# Fitting a helical minibinder to a JAB domain-containing protein

This site poses a mixed chemical problem: leucine and aromatic side chains lie among charged groups, many of them on loops. A binder has to cover the nonpolar surface without stranding those charges away from water or a partner.

The target is a JAB domain-containing protein from Bacillales, possibly a single domain of it: MVFLLPNEKRFVIRRDPLDKMLQYKQLNRYDKEAGGILIGRILLENGNFIVDDVSEPMKQDIRTRITFKRAPNGHQEYFDQKWAESQGRCFYLGEWHTHPEPVPNPSPVDILGWKRIMSLEHEVETLFFIIIGQRQINVWFGNPINKEIKQIHIKGEISDGKEKS

The starting minibinder has 83 residues: MSERERYEEKLKKLLEIAKEKYEIGKKYSSISQFRLDRILATIEYVEEHLEAGNASASEYKVLIKLLLAFIRIMESKIKKARQ

The two are predicted to dock like this:
Amino acid sequence: MVFLLPNEKRFVIRRDPLDKMLQYKQLNRYDKEAGGILIGRILLENGNFIVDDVSEPMKQDIRTRITFKRAPNGHQEYFDQKWAESQGRCFYLGEWHTHPEPVPNPSPVDILGWKRIMSLEHEVETLFFIIIGQRQINVWFGNPINKEIKQIHIKGEISDGKEKS
Amino acid sequence: MSERERYEEKLKKLLEIAKEKYEIGKKYSSISQFRLDRILATIEYVEEHLEAGNASASEYKVLIKLLLAFIRIMESKIKKARQ
């Protein structure tokens, strides 16, 4: 999946991490919210962000039908393993979670949580927040410097419905 | 001076600052080995590109942004460690 950033850069979710997140869609009323961290790269040639992997819900995480709050330990250990496997070339790029609604929007609690994350020290100028709805995936980017949060949209992949070339 | 040369010069200056912060950070047991490893890996990545000498202006600009972020984190950790 490819999302367009304001400065013509792109946020790309590769198939494997996308499939990991999609398996947790809250399609049934018993399903708990799931979530984790985004792990990926910043391409040198164009500054694009690539999600190569995500962490998944862990035993110590707090999960209800409407809440996901990750515990830091296991997700940090997962990041450390991926960092070693990448020879030091991967980054924390943000977080993902699911919503039990077709087209997801962040709650006031989500917005506050994202702002808290952005107030921490970060290795990247841009963080990404993914909400997996029942029918649609929506993504927001955040700027840790000015704390701005904006939704970004899928572009270019459908070619504006003109399909032909 | 070309844009590429200006960015390269800035990157070299930031690299020396990053190395200095890394060496200072090693002196504090309260600064985690993981944090030290992160800035060192970034320093080495930047050095590889400077030695290769084939990066574009835009590539140097990305490296500058990365290195600056790690410098700022290490400065914050050092400041807290001195308190």

Every structure and outcome here reflects a computed view of the interface, and none is measured at the bench.

Binder helices 2 and 3 face the target's nonpolar L44, F79, W83 and F91, along with its charged E45, D80, R89, E121, E123 and E125. Changes always refer to the binder. Each mutant is built on, and compared with, the best design so far, called the incumbent.

## The aromatic contacts and their borders

First up is F70V. Predicted call: it greatly reduces binding. Binder F70, on helix 3, lies against target F91 and E123, whereas the mutant cannot be placed reliably. Valine is probably too short to fill the ring's space.

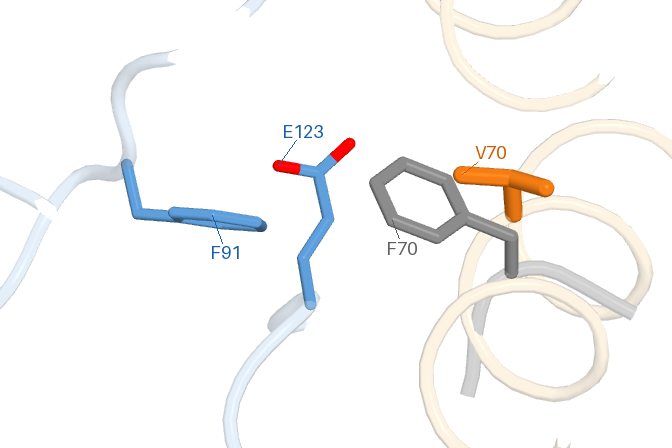
F70V beside target F91 and E123, with the old side chain gray, the new one orange and target residues blue. Throughout, dashed lines are the polar contacts of just the one model drawn; the text goes by what most predictions agree on, which may be fewer bonds.

F34L, E59D and K65Q modify the binder together, and its predicted affinity falls sharply. In the incumbent, F34 touches target F79 and D80, E59 meets target L44 and E45, and K65 pairs with target E125 near the like-charged K9. No dependable pose emerges, and the blame cannot be divided.

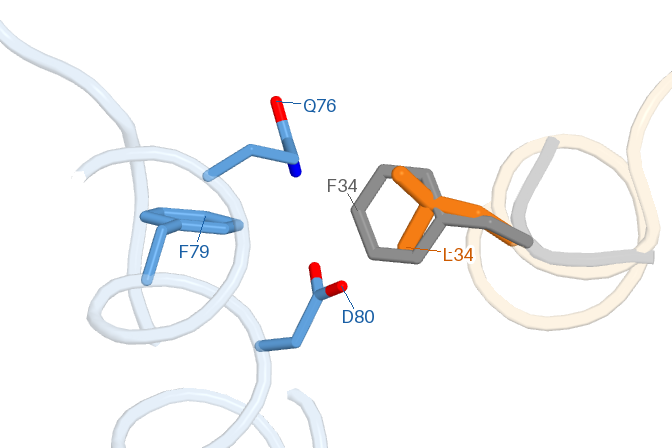
F34L laid onto the earlier design's pose, with target Q76, F79 and D80.

Following Y45R, modelled binding is enhanced, and this mutant becomes the incumbent. The helix 2 tyrosine rests on target R89; arginine keeps that contact and also reaches target L44. Binder S58 gains a hydrogen bond to the backbone of target E45, while binder E59 and K65 lose packing against target E45 and E125, respectively. The added contacts may outweigh the cost of bringing positive charge near R89.

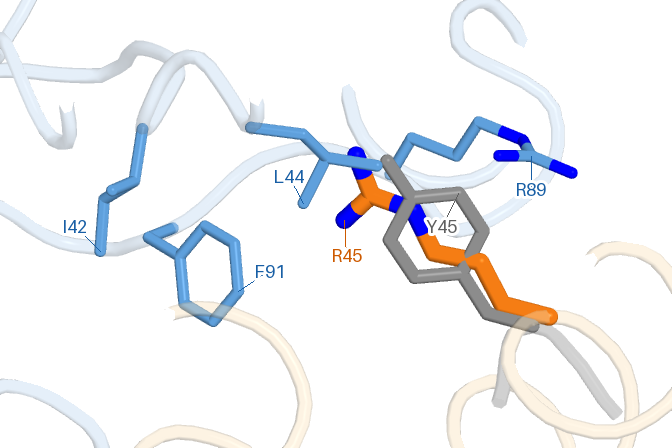
Y45R with target I42, L44, R89 and F91.

D37M, E59L and F70L leave the predicted hold far looser than the incumbent's. The original side chains meet target W83, L44 and the F91/E123 pair, respectively, and the mutant finds no convincing placement. Losing the ring at 70 is a plausible cause, given F70V, but is not isolated here.

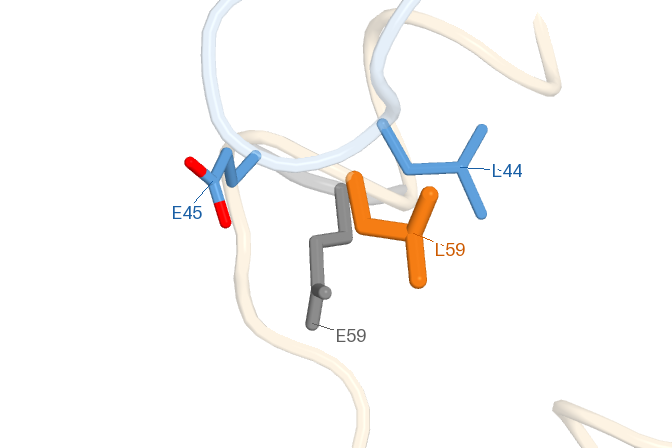
E59L laid onto the earlier design's pose, near target L44 and E45.

## Around the target's loops

Mutant R35D, computed outcome: likely on par with the incumbent, which stays. Binder R35 forms a salt bridge with target E123, while aspartate makes no lasting contact, and binder A41 now touches target W83. The bridge seems dispensable, perhaps because binder R38 also pairs with E123.

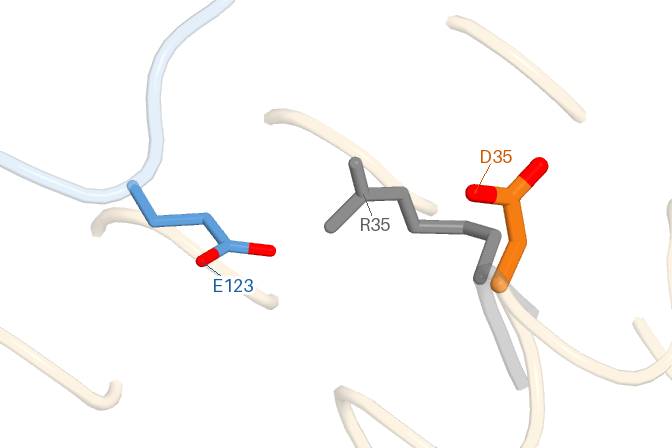
R35D with target E123.

With D37N, S58K and L63R in place, the binder is predicted to badly underperform the incumbent. The contacts at stake are with target W83, the E45 backbone and L44, respectively, and the new arrangement is unresolved. Putting a charge where leucine meets leucine could be costly, though any of these changes may contribute.

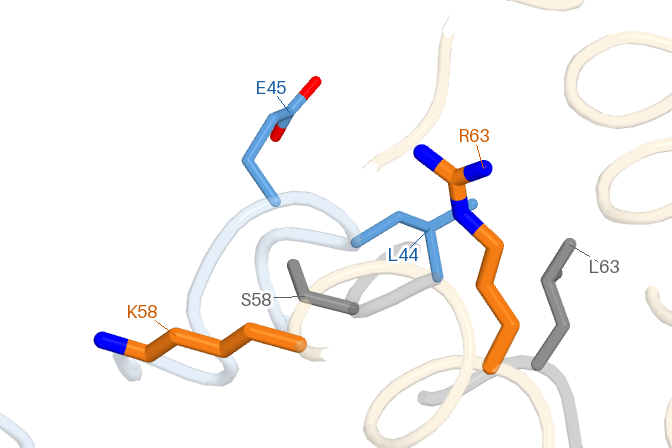
L63R and S58K near target L44 and E45.

Next are D37F and S58F. Predicted call: binding is about the same, so neither is kept. Binder F37 lies on target W83, as the aspartate does in the incumbent. Binder F58 trades the serine's hydrogen bond for contact along the target loop from L44 to G47. Binder F34 also picks up target D80 and W83, and binder R38 bonds to the backbone of target G88. The contacts do not explain why this broader interface brings no gain.

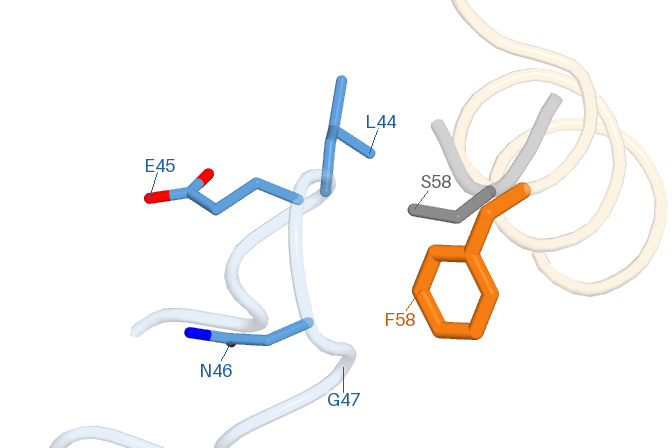
S58F with target L44, E45, N46 and G47.

The binder takes on L66K and S76E, and its expected affinity drops steeply, with no trustworthy pose. In the incumbent, L66 sits against target F91 and S76 hydrogen-bonds to target E121. Both changes look chemically awkward: one brings a charge into a nonpolar contact, and the other sets an acid beside an acid.

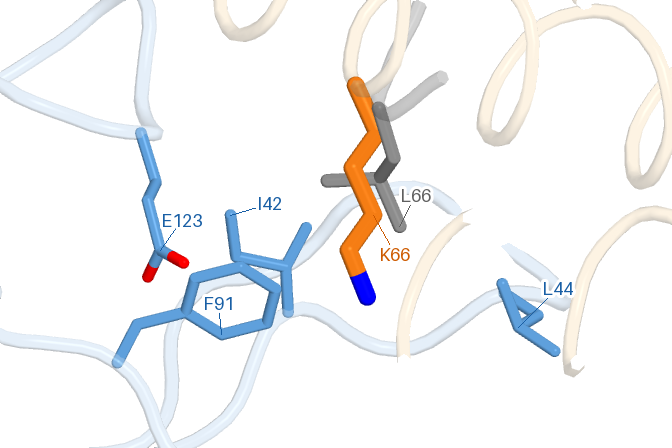
L66K with target I42, L44, F91 and E123.

After R35Y and S76R, modelled binding is reduced. Binder Y35 loses the bridge to target E123, while R76 replaces the serine's hydrogen bond with packing and a salt bridge to target E121. Binder R38 also gains target F79. Since R35D loses the same bridge harmlessly, the cost may lie in the tyrosine's bulk or in R76, despite its new partner.

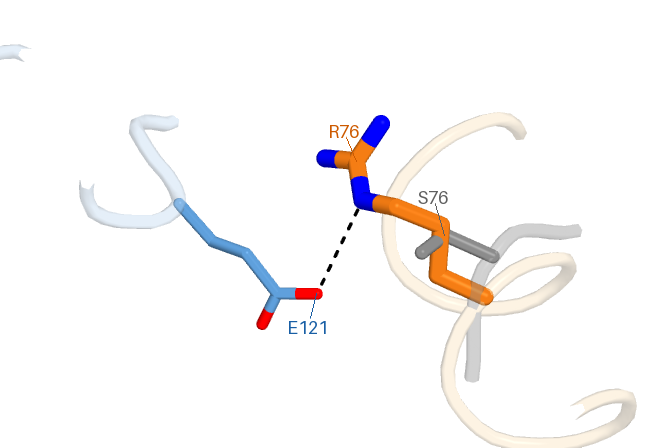
S76R with target E121.

F70H leaves the predicted grip looser than the incumbent's. Histidine keeps the phenylalanine's contact with target E123 but loses F91, while binder I73 gains target E121. Together with F70V, this suggests that the position needs a large, nonpolar side chain.

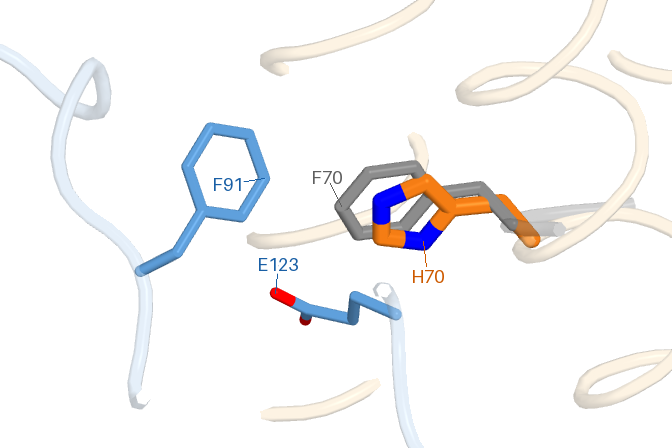
F70H with target F91 and E123.

## The target's helix and the nonpolar patch

Mutant F34S, R35I and S76R, computed outcome: likely looser than the incumbent. Binder positions 34 and 35 let go of target F79 and E123, while R76 again bridges to target E121. Binder R38 gains packing on E123 but loses its hydrogen bond to the backbone of target C90. Once more, a salt bridge at 76 fails to make up for the combined changes.

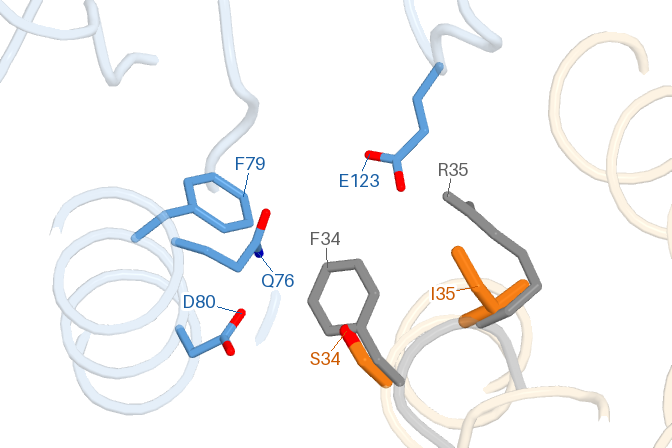
F34S and R35I with target Q76, F79, D80 and E123.

Carrying F34R and R45W, the binder far outperforms the incumbent in predicted binding and replaces it. Position 34 leaves target F79 to lie along Q76 and form a salt bridge with D80. Binder W45 keeps target L44 and R89, adds F91 and removes the like-charge pairing. Binder R38, A41 and I73 gain target F79, W83 and E121, respectively. A broad indole plausibly suits the nonpolar patch, and arginine the acid on the target's helix, but their contributions are not separated.

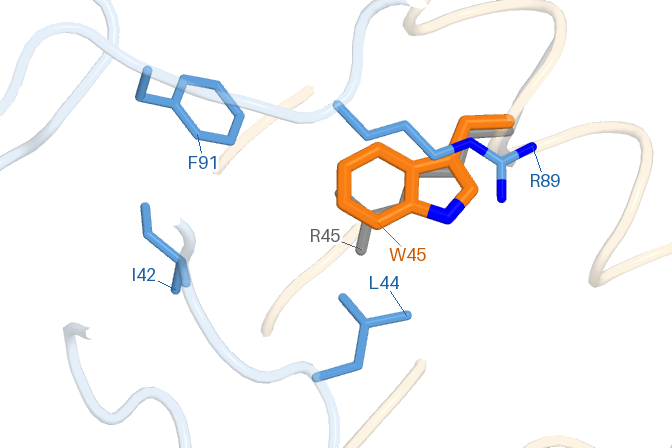
R45W with target I42, L44, R89 and F91.

Through E59D and L66G, the binder's computed affinity falls a long way. The incumbent's E59 and L66 contact target L44 and F91, respectively; the mutant has no reliable placement. Glycine removes a nonpolar side chain and tends to destabilize helices, while the shorter aspartate may also lose reach.

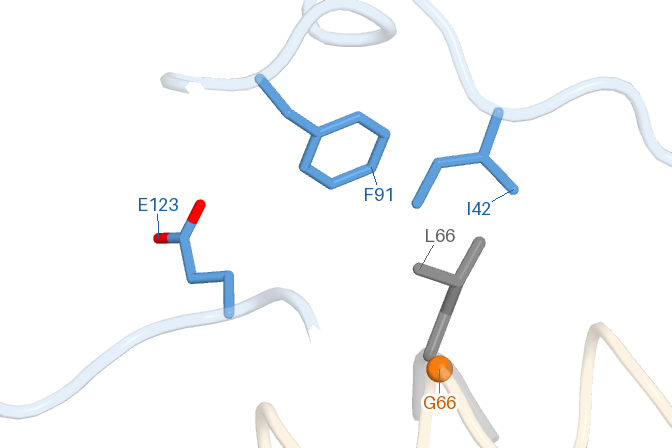
L66G laid onto the earlier design's pose, with target I42, F91 and E123.

Now come R34Y and E48F. Predicted call: binding is greatly reduced. Binder Y34 touches target F79 and D80 but cannot replace the arginine's salt bridge, and binder R38 loses F79. Binder F48 gives up the glutamate's bridge to target R89 and finds no stable partner. Either lost charge pair could account for the drop.

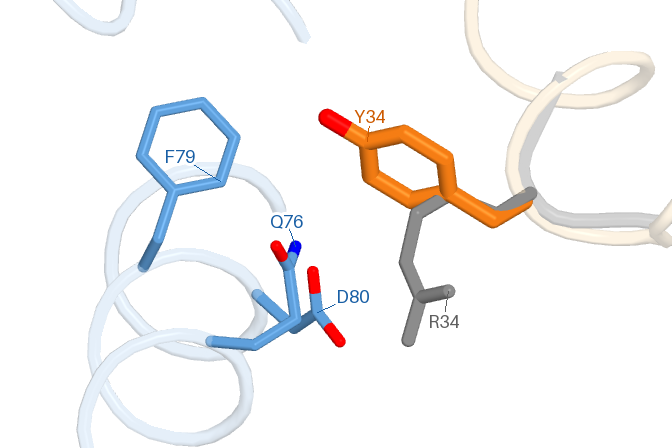
R34Y with target Q76, F79 and D80.

R34F, W45R and E59V leave the modelled hold much looser. Position 34 returns to target F79, giving up Q76 and D80, while position 45 loses target F91 and again brings positive charge near R89. Binder V59 keeps target L44 and adds E45, but binder R38 loses F79 and S58 loses its backbone hydrogen bond. This supports the R34/W45 combination, although E59V clouds the comparison.

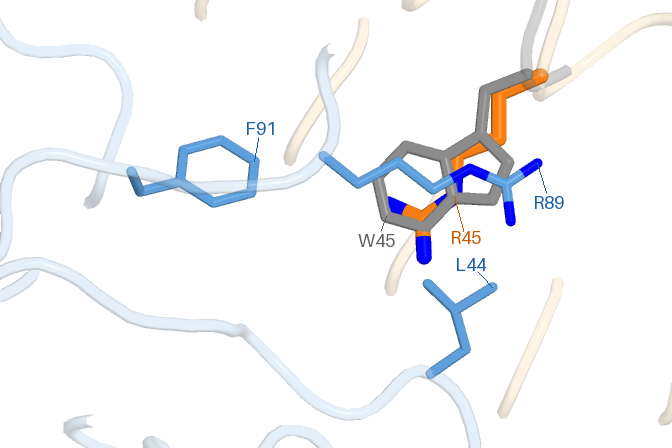
W45R with target L44, R89 and F91.

## The start of helix 3 and the facing loop

Mutant T42L, S58Q and L68K, computed outcome: likely tighter than the incumbent, so all these changes carry forward. Binder Q58 rests against target E45 in place of the serine's backbone hydrogen bond. Positions 42 and 68 have no persistent target contact before or after. They might act through the binder's own fold, but the contacts leave the gain unexplained.

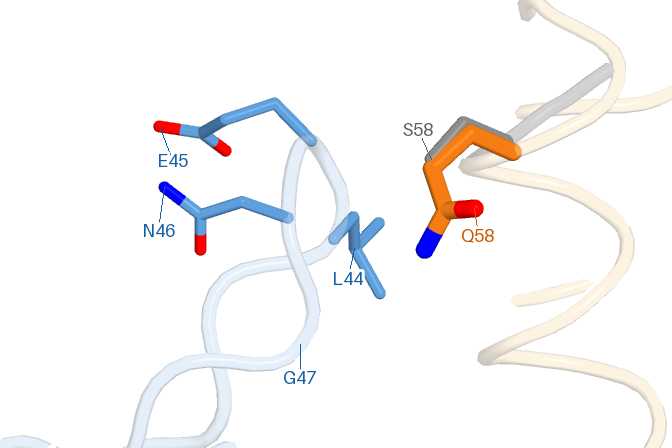
S58Q with target L44, E45, N46 and G47.

With I39V and V62Q in place, the binder roughly matches the incumbent in predicted binding, and neither change is kept. Position 39 stays out of steady contact. Binder Q62 retains the valine's contact with target L44 and adds G47, while binder E59 comes near the like-charged target E45. These effects may cancel.

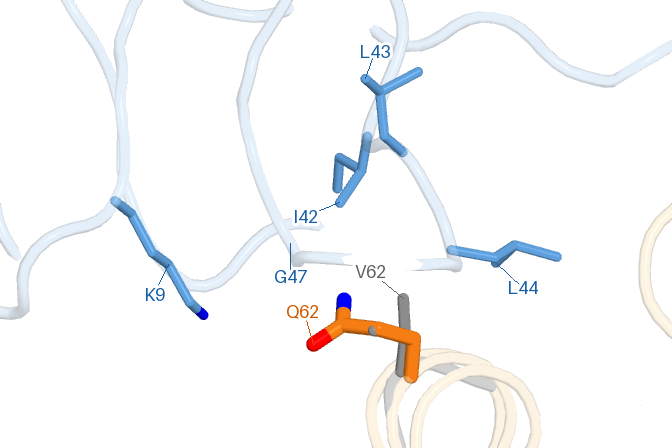
V62Q with target K9, I42, L43, L44 and G47.

## The whole interface

The best design overall carries F34R, T42L, Y45W, S58Q and L68K. It is predicted to bind far better than the start, with a confidently modelled interface.

Its sequence is: MSERERYEEKLKKLLEIAKEKYEIGKKYSSISQRRLDRILALIEWVEEHLEAGNASAQEYKVLIKLLKAFIRIMESKIKKARQ

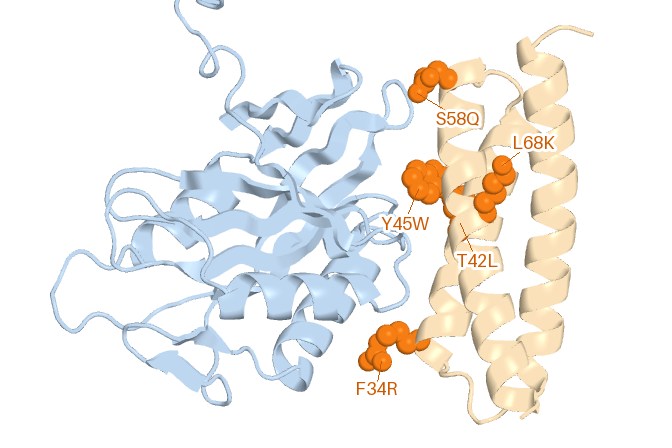
The final complex, with the target pale blue, the binder pale orange and side chains that differ from the start as orange spheres.

The predictions favor a nonpolar center over target L44 and F91, built from binder W45, L63, L66 and F70. The evidence is cleanest for phenylalanine at 70, where valine and histidine each do worse on their own. Charges at 63 or 66, glycine at 66 and replacements for E59 appear only in combinations that fare very poorly, so they are best avoided, though none is individually shown to be at fault.

Around that center, the predictions favor arginine at binder 34 facing target D80, tested together with tryptophan at 45, and glutamate at 48 facing target R89. Binder R38, never varied, spans target F79, W83 and E123. Serine is the safer choice at 76, and glutamine at 58 is favored in company with L42 and K68. Positions 35 and 62 show some latitude. Extra contacts or salt bridges are not worth pursuing for their own sake, since several mutants add them without any predicted gain.